The target is an Fe2OG dioxygenase domain-containing protein from Bacteroidota.

Target sequence: MRPHYLTDSILEIPAFLSPAECTELMARSEQLGFAEAGVALPGGAQLIKGIRNNYRLEYTDAALAAAFWPRLQPLLPTEPDGAAPVGLYEQFRFYRYDVGERFNKHKDGSVQAGEATSRWTFLLYLNDDFRGGATEFEDLTVTPQRGAALCFRHELRHKGCPVLEGRKYVLRSDILYQNPAR

Starting minibinder sequence: QDRLDSRSERAMQAFILREMRQQPRLDQRAIVEIVRKAPKAGFSPVRVYLFLSRIRRRMRRRRRRRRRRRRR

Predicted complex (target, then binder):
Amino acid sequence: MRPHYLTDSILEIPAFLSPAECTELMARSEQLGFAEAGVALPGGAQLIKGIRNNYRLEYTDAALAAAFWPRLQPLLPTEPDGAAPVGLYEQFRFYRYDVGERFNKHKDGSVQAGEATSRWTFLLYLNDDFRGGATEFEDLTVTPQRGAALCFRHELRHKGCPVLEGRKYVLRSDILYQNPAR
Amino acid sequence: QDRLDSRSERAMQAFILREMRQQPRLDQRAIVEIVRKAPKAGFSPVRVYLFLSRIRRRMRRRRRRRRRRRRR
């Protein structure tokens, strides 16, 4: 497994998962069940029917994070301020995109977990038997490949391009870095 | 080729069964412990996780079906 830096801030890892591992994770996500994201409004959460409706499944699993970490850790950079990568956040999200669904341009937020703060997004493409659905950054576009991991800095603006045919599945978490200490 | 895959699979399953016997129950903590031991034993932690997760799911489904059949 060899990493490929597309830029200093974008890392692609081909075949991070096998096809069988991808199939099993997708099947599990469907058995657990996706839901449309609600928007918190005064008076309670509400579904906003509109241009963009991806489906999301929150999935907290420390064992899955522990399973991915030995394969991921040696491929990750030490940050310019000397911080080392220390773990994968145990709160995952599955995303499912049907035809016409997309995720508008945005930046990811960071999370704090004890003495660590996330700095990179960890994204796994669980399939590639669809059309469209690329991950687009300002200066380049990544075509999903089943089993590939895409890791990128949180501050990068990006979007999930519309799915044109089929259904796209991804699994996402955050890569934790040690907080500065002297 | 297939024989090598089967031998490797049997070795992994034997490892998992040995580790499971050392756990009072197969909960999240037990799975994390077994997964963390997998690399030193020469096994993929992702495959070990998926096998353990599948076992736990089967146990939960069997318990739910038995509870539904035994309702008053």

Every structure here is computed, so each effect on binding is a prediction rather than a measurement.

Q: Are the substitutions R36Y and R54Y predicted to make this a weaker binder?

A: Yes, a weaker one. On the binder's second helix, Y36 rests against target A66 and P70, where arginine only grazed A66. On the third helix, however, R54 formed a salt bridge with target E24, and Y54 finds no lasting partner. Losing that charge pair may outweigh the new packing, though other contacts shift too. The starting sequence remains the working design.

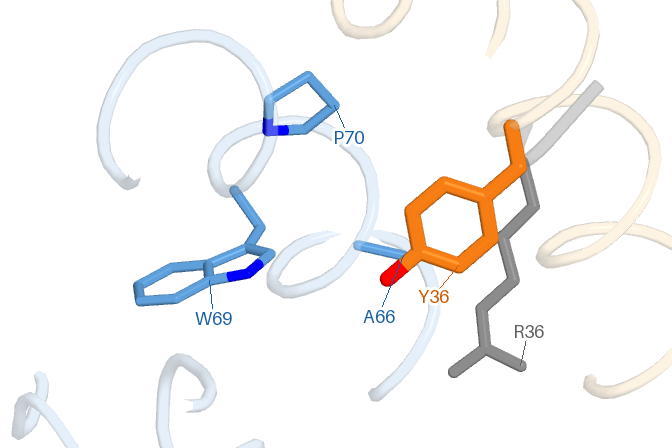
R36Y beside target A66, W69 and P70, with the old side chain gray, the new one orange and target residues blue. Only one of the repeated predictions is pictured each time, with dashes for its possible hydrogen bonds; the text counts only contacts that most of the models share.

Q: Would a variant with L50R and R57L be expected to outcompete the working design?

A: No, it would probably lose badly, and the model cannot place it reliably. In the third helix, L50 lies against target L25 and the side chains of E21 and E24, while R57 hydrogen-bonds to target Q31. Arginine may fit poorly in the leucine's snug site despite the acids nearby, but either substitution could be responsible.

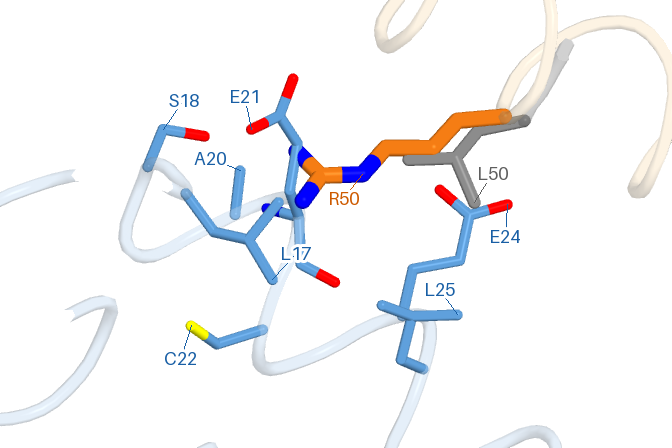
L50R laid onto the earlier pose, near target E21, E24 and L25.

Q: Would you expect R47Q and R57D to help the binder engage the target?

A: Yes, they should help. R57 held a positive charge close to target R28, and D57 turns that repulsion into a salt bridge. Q47, also in the third helix, hydrogen-bonds to target E21, which arginine scarcely reached. These gains seem to outweigh the lost hydrogen bonds from binder R57 to target Q31 and binder S53 to target R28. Both substitutions enter the working design.

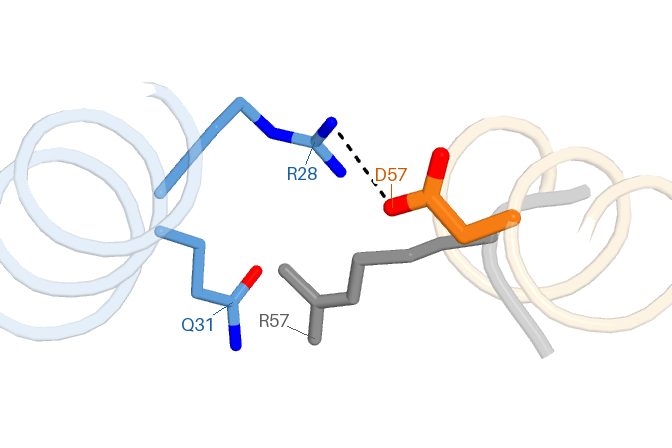
R57D with target R28 and Q31.

Q: Is binding predicted to be tighter or looser after R3D and P39F?

A: Much looser, with no dependable binding position. R3, in a loop near the binder's N-terminus, has no stable contact with the target, and P39, in the second helix, just brushes target P70. Phenylalanine might crowd that spot or alter the local backbone, but the contacts do not settle the cause.

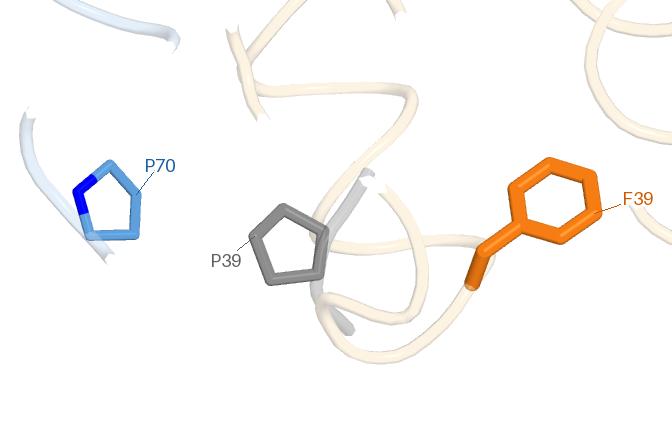
P39F superimposed on the earlier pose, beside target P70.

Q: Is the prediction for L17R with P39F better, worse or a tie?

A: Far worse, again without a trustworthy complex. Binder L17 sits in the first helix and makes no regular contact with the target. P39F is common to this variant and the previous one, which makes it the likelier culprit, although L17R could disturb the binder's own fold.

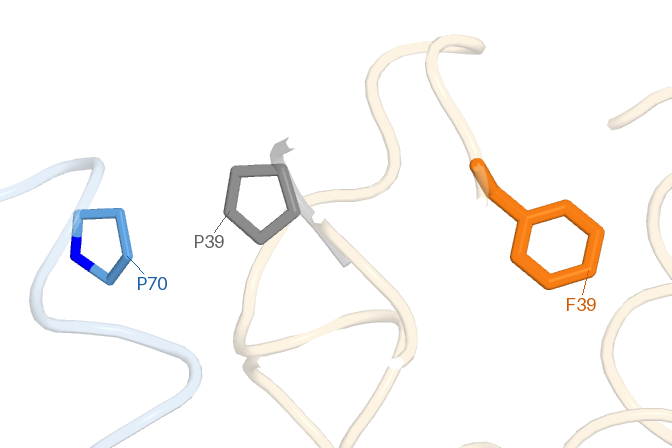
P39F from this variant, overlaid on the earlier pose next to target P70.

Q: What do Q28N and Q47H do to predicted binding?

A: They weaken it greatly. Binder Q28, in the second helix, hydrogen-bonds to target D61, and the shorter asparagine loses contact. H47 still leans on target E21 but lacks glutamine's hydrogen bond. Reach and geometry seem to matter even among polar side chains, though the cost cannot be divided between the two.

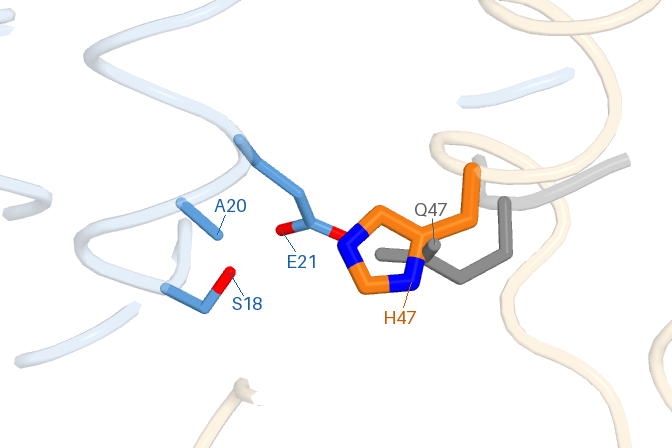
Q47H near target S18, A20 and E21.

Q: Might I31M and S44N make this a weaker binder in the model?

A: No, a stronger one, in fact. In the loop before the binder's third helix, S44 hydrogen-bonded to target R71. N44 keeps that bond and adds one to target E21, as its amide can both accept and donate. M31, in the second helix, covers target A63 just as isoleucine did. The added bond is the visible gain, but methionine may contribute, and both are carried forward.

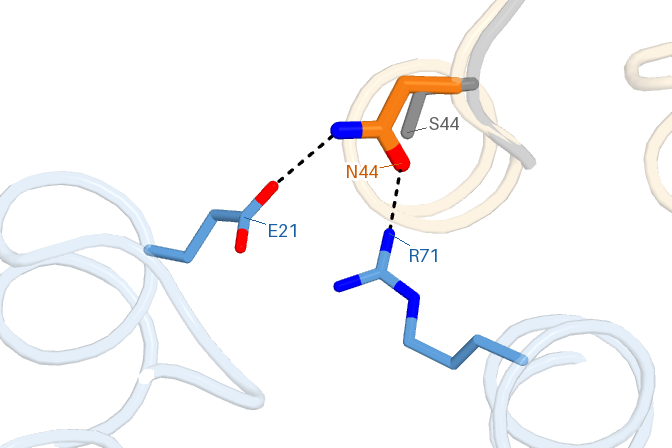
S44N with target E21 and R71.

Q: Would P45H with Y49F be predicted to outcompete the working design?

A: No, it would plausibly lose. At the start of the third helix, H45 extends proline's contact with target A67 to P70. F49 keeps tyrosine's packing against target D61, A63, L64 and A67, but without a hydroxyl it cannot hydrogen-bond to target Y59 and D61. Binder N44 also loses its bond to target E21, and new contacts from binder V46 and R56 apparently do not compensate.

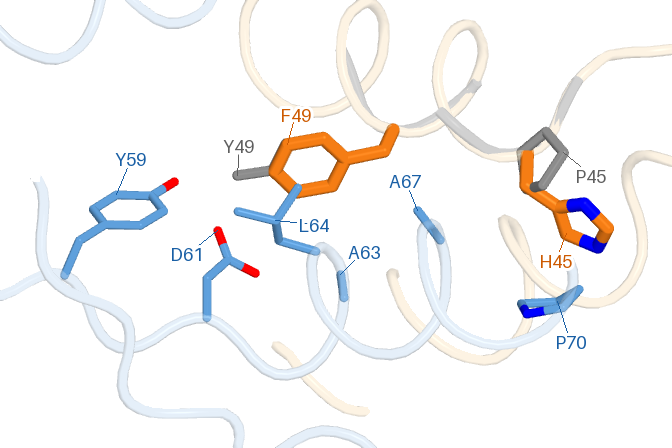
Y49F and P45H among target Y59, D61, A63, L64, A67 and P70.

Q: Should we expect R36E and Q47Y to help engagement?

A: No, they should hinder it. Binder position 36 only skims target A66 with either charge. Y47 lies against target E21 without glutamine's hydrogen bond, and binder L50 loses touch with that same glutamate. As with histidine, a ring at 47 seems a poor exchange for the amide.

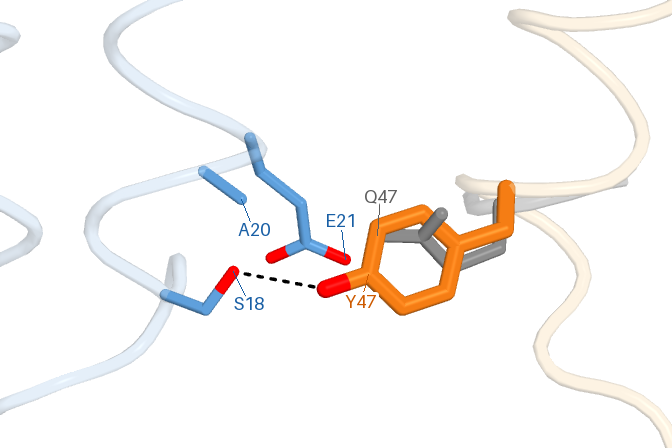
Q47Y beside target S18, A20 and E21.

Q: Tighter or looser in the model after V32G and R56D?

A: Looser. V32, in the second helix, covers target A62 and A63, whereas glycine hardly reaches A63 and tends to destabilize helices. R56, in the third helix, forms a salt bridge with target D61 despite lying near target R28, and D56 holds on to neither. Binder Q28 and M31 lose their contacts too, suggesting that this edge of the interface loosens.

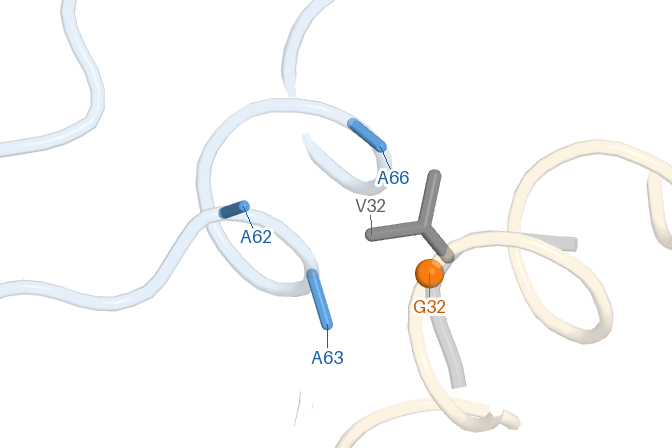
V32G facing target A62, A63 and A66.

Q: Better, worse or tie: which prediction fits P45E with L50R?

A: Worse by a wide margin, and the binder's placement becomes uncertain. Both substitutions put charges where nonpolar side chains met the target, P45 at target A67 and L50 around target L25. L50R has now fared badly with different partners, which points to it without clearing P45E.

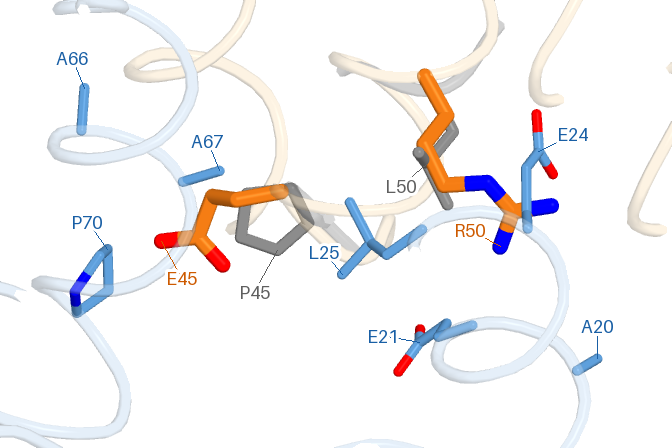
L50R and P45E laid onto the earlier pose, near target E21, E24, L25, A67 and P70.

Q: What are V35E and R54F expected to do to binding?

A: They weaken it sharply, leaving no convincing pose. V35, in the second helix, sits against target A66 and A67, whose methyl groups offer nothing to a carboxylate. F54, like the earlier tyrosine, cannot form a salt bridge with target E24. Either mismatch could contribute.

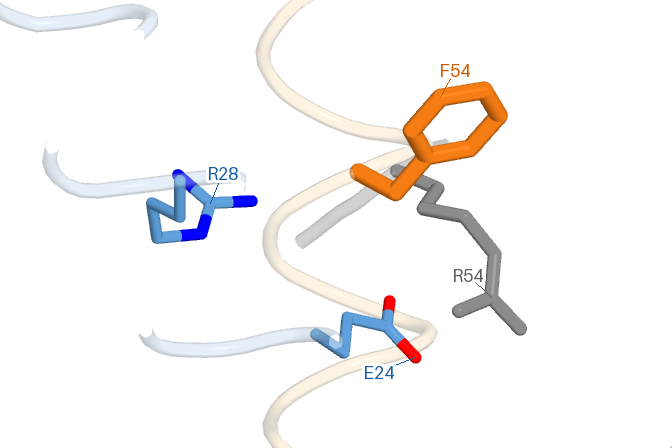
R54F overlaid on the earlier pose, with target E24 and R28.

Q: Do Q28S and Y49F make for a weaker binder, according to the prediction?

A: Not weaker, just about equivalent, and the working design stays as it is. S28 gives up the hydrogen bond to target D61 and only grazes target A62. F49 loses the hydroxyl's bonds but retains the ring's packing. These hydrogen bonds therefore look dispensable, which shifts suspicion toward P45H and Q47H in the earlier variants that changed positions 49 and 28.

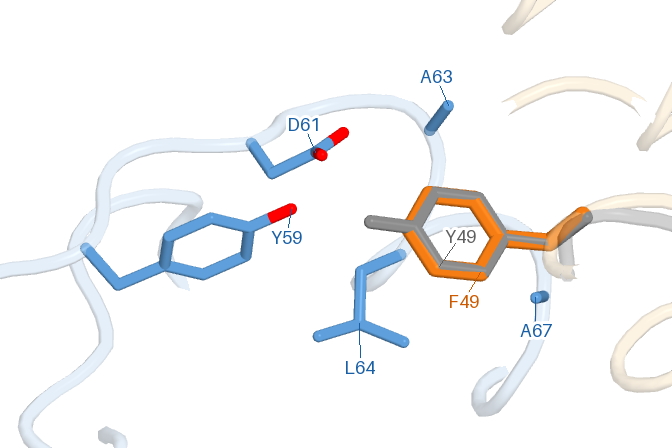
Y49F among target Y59, D61, A63, L64 and A67.

Q: Is a variant with L50Q and R56K likely to outcompete the working design?

A: No, it is predicted to fall far behind, with no well-defined complex. Lysine keeps the positive charge that pairs with target D61, albeit with less reach. Glutamine brings a polar amide to leucine's site beside target L25. That looks the more disruptive change, and it suggests that binder position 50 needs hydrophobic character.

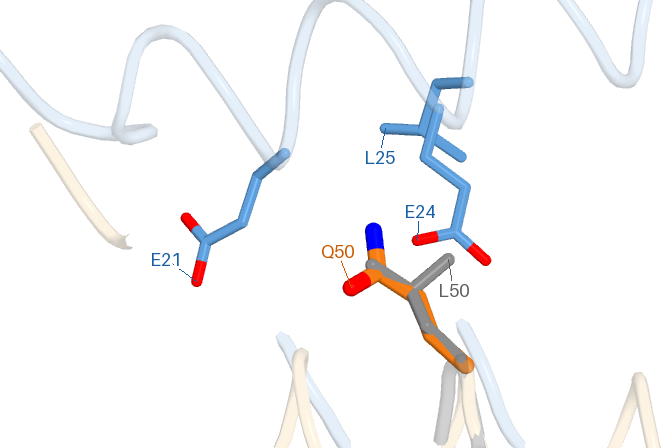
L50Q superimposed on the earlier pose, near target E21, E24 and L25.

Q: Would you expect Q28I and Y49S to help the binder engage?

A: No, they should hinder it severely. I28, like serine there, merely brushes target A62. S49 retains only target A63 from the broad patch that tyrosine covered, and binder Q47 and L50 both lose contact with target E21. Since phenylalanine is tolerated at 49, the missing ring is the likely problem.

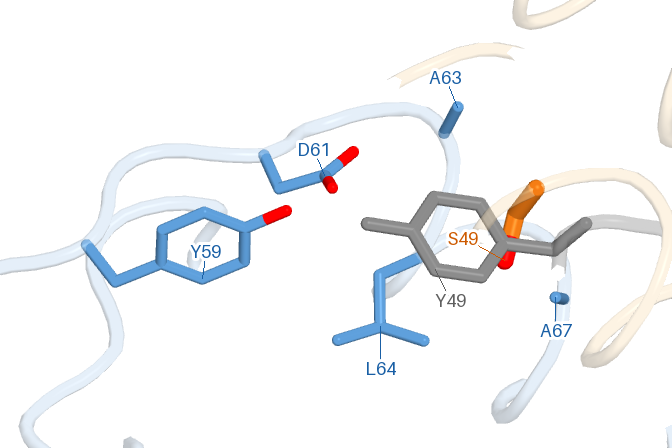
Y49S with target Y59, D61, A63, L64 and A67.

Q: Does the model give tighter or looser binding after V32A and Y49I?

A: Far looser, and it cannot settle on a pose. A32 has less surface to offer target A62 and A63. I49 is hydrophobic, but its short, branched shape probably cannot span target D61, A63, L64 and A67 as a flat ring does.

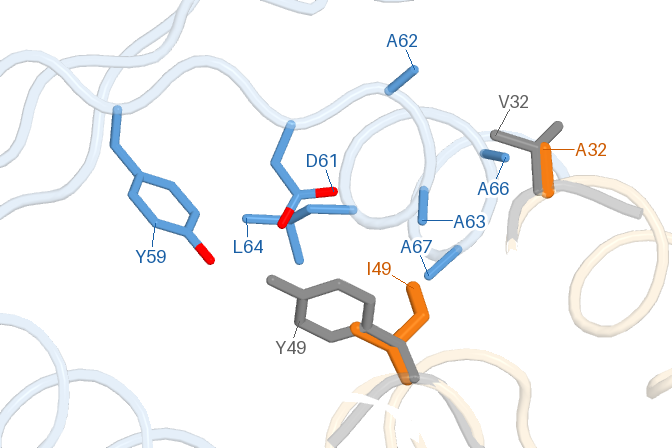
Y49I and V32A laid onto the earlier pose, near target Y59, D61, A62, A63, L64 and A67.

Q: Would you call V35W with Y49V better, worse or a tie in predicted binding?

A: Much worse, with no reliable arrangement of the two chains. Tryptophan may be too bulky where valine fitted against target A66 and A67, while V49 again removes the ring. Every nonaromatic replacement at binder position 49 has come with a large predicted loss, though always alongside another substitution.

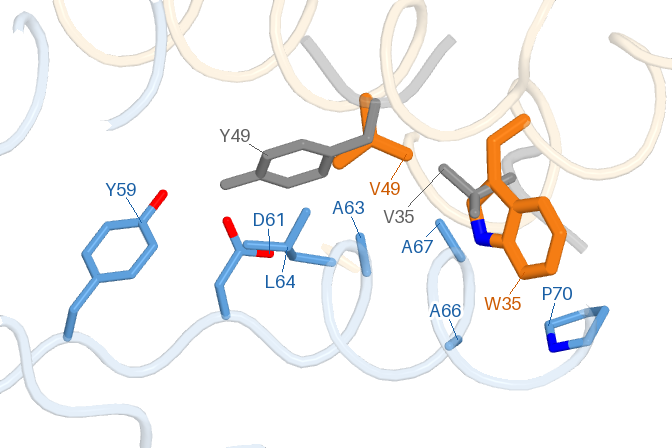
Y49V and V35W with target Y59, D61, A63, L64, A66, A67 and P70.

Q: What effect should V32F and L50V have on binding?

A: They are predicted to weaken it. F32 adds target A66 to valine's contacts, but the shorter V50 keeps only target E24, losing E21 and L25. Binder M31 also slips off target A63, Y49 off target A67, and Q47 loses its bond to target E21. Extra bulk on one helix and less on the other may unsettle the fit.

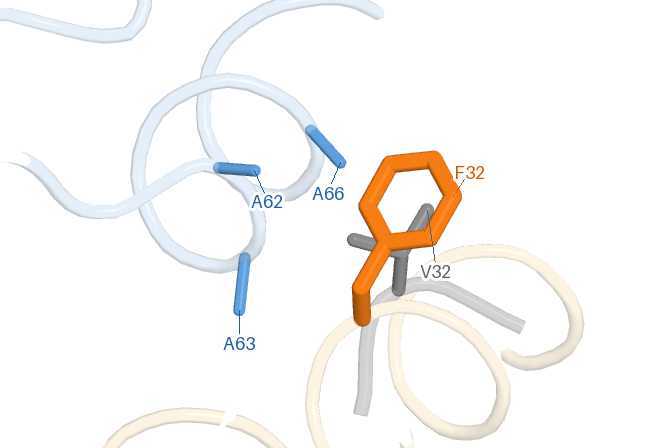
V32F against target A62, A63 and A66.

The best design overall carries I31M, S44N, R47Q and R57D. It has a confidently modelled interface and is predicted to bind far better than the starting sequence.

Final sequence: QDRLDSRSERAMQAFILREMRQQPRLDQRAMVEIVRKAPKAGFNPVQVYLFLSRIRDRMRRRRRRRRRRRRR

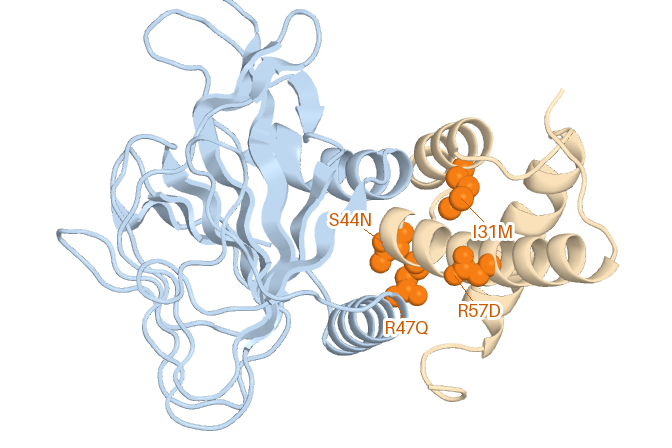
The final complex, with the target pale blue, the binder pale orange and the side chains that differ from the start as orange spheres.

The predictions favor a closely fitted nonpolar core. Binder position 49 wants an aromatic ring over target D61, A63, L64 and A67, with its hydroxyl apparently optional, and position 50 wants leucine reaching target L25. Binder M31, V32, V35, P45 and V46 cover the alanine-rich stretch from target A62 to F68, with P39 at the edge by target P70.

Around that core, the predictions favor polar partners matched to the target's charges: an acid at binder position 57 for target R28, arginines at 54 and 56 for target E24 and D61, asparagine at 44 for target E21 and R71, and glutamine at 47 for target E21. They disfavor losing the ring at 49, shorter or polar residues at 50, rings at 39, 47 or 54, charge or bulk at 35, large size changes at 32, and replacing P45. Because the substitutions come in pairs, these preferences are inferences, firmest where a position fares alike with different partners.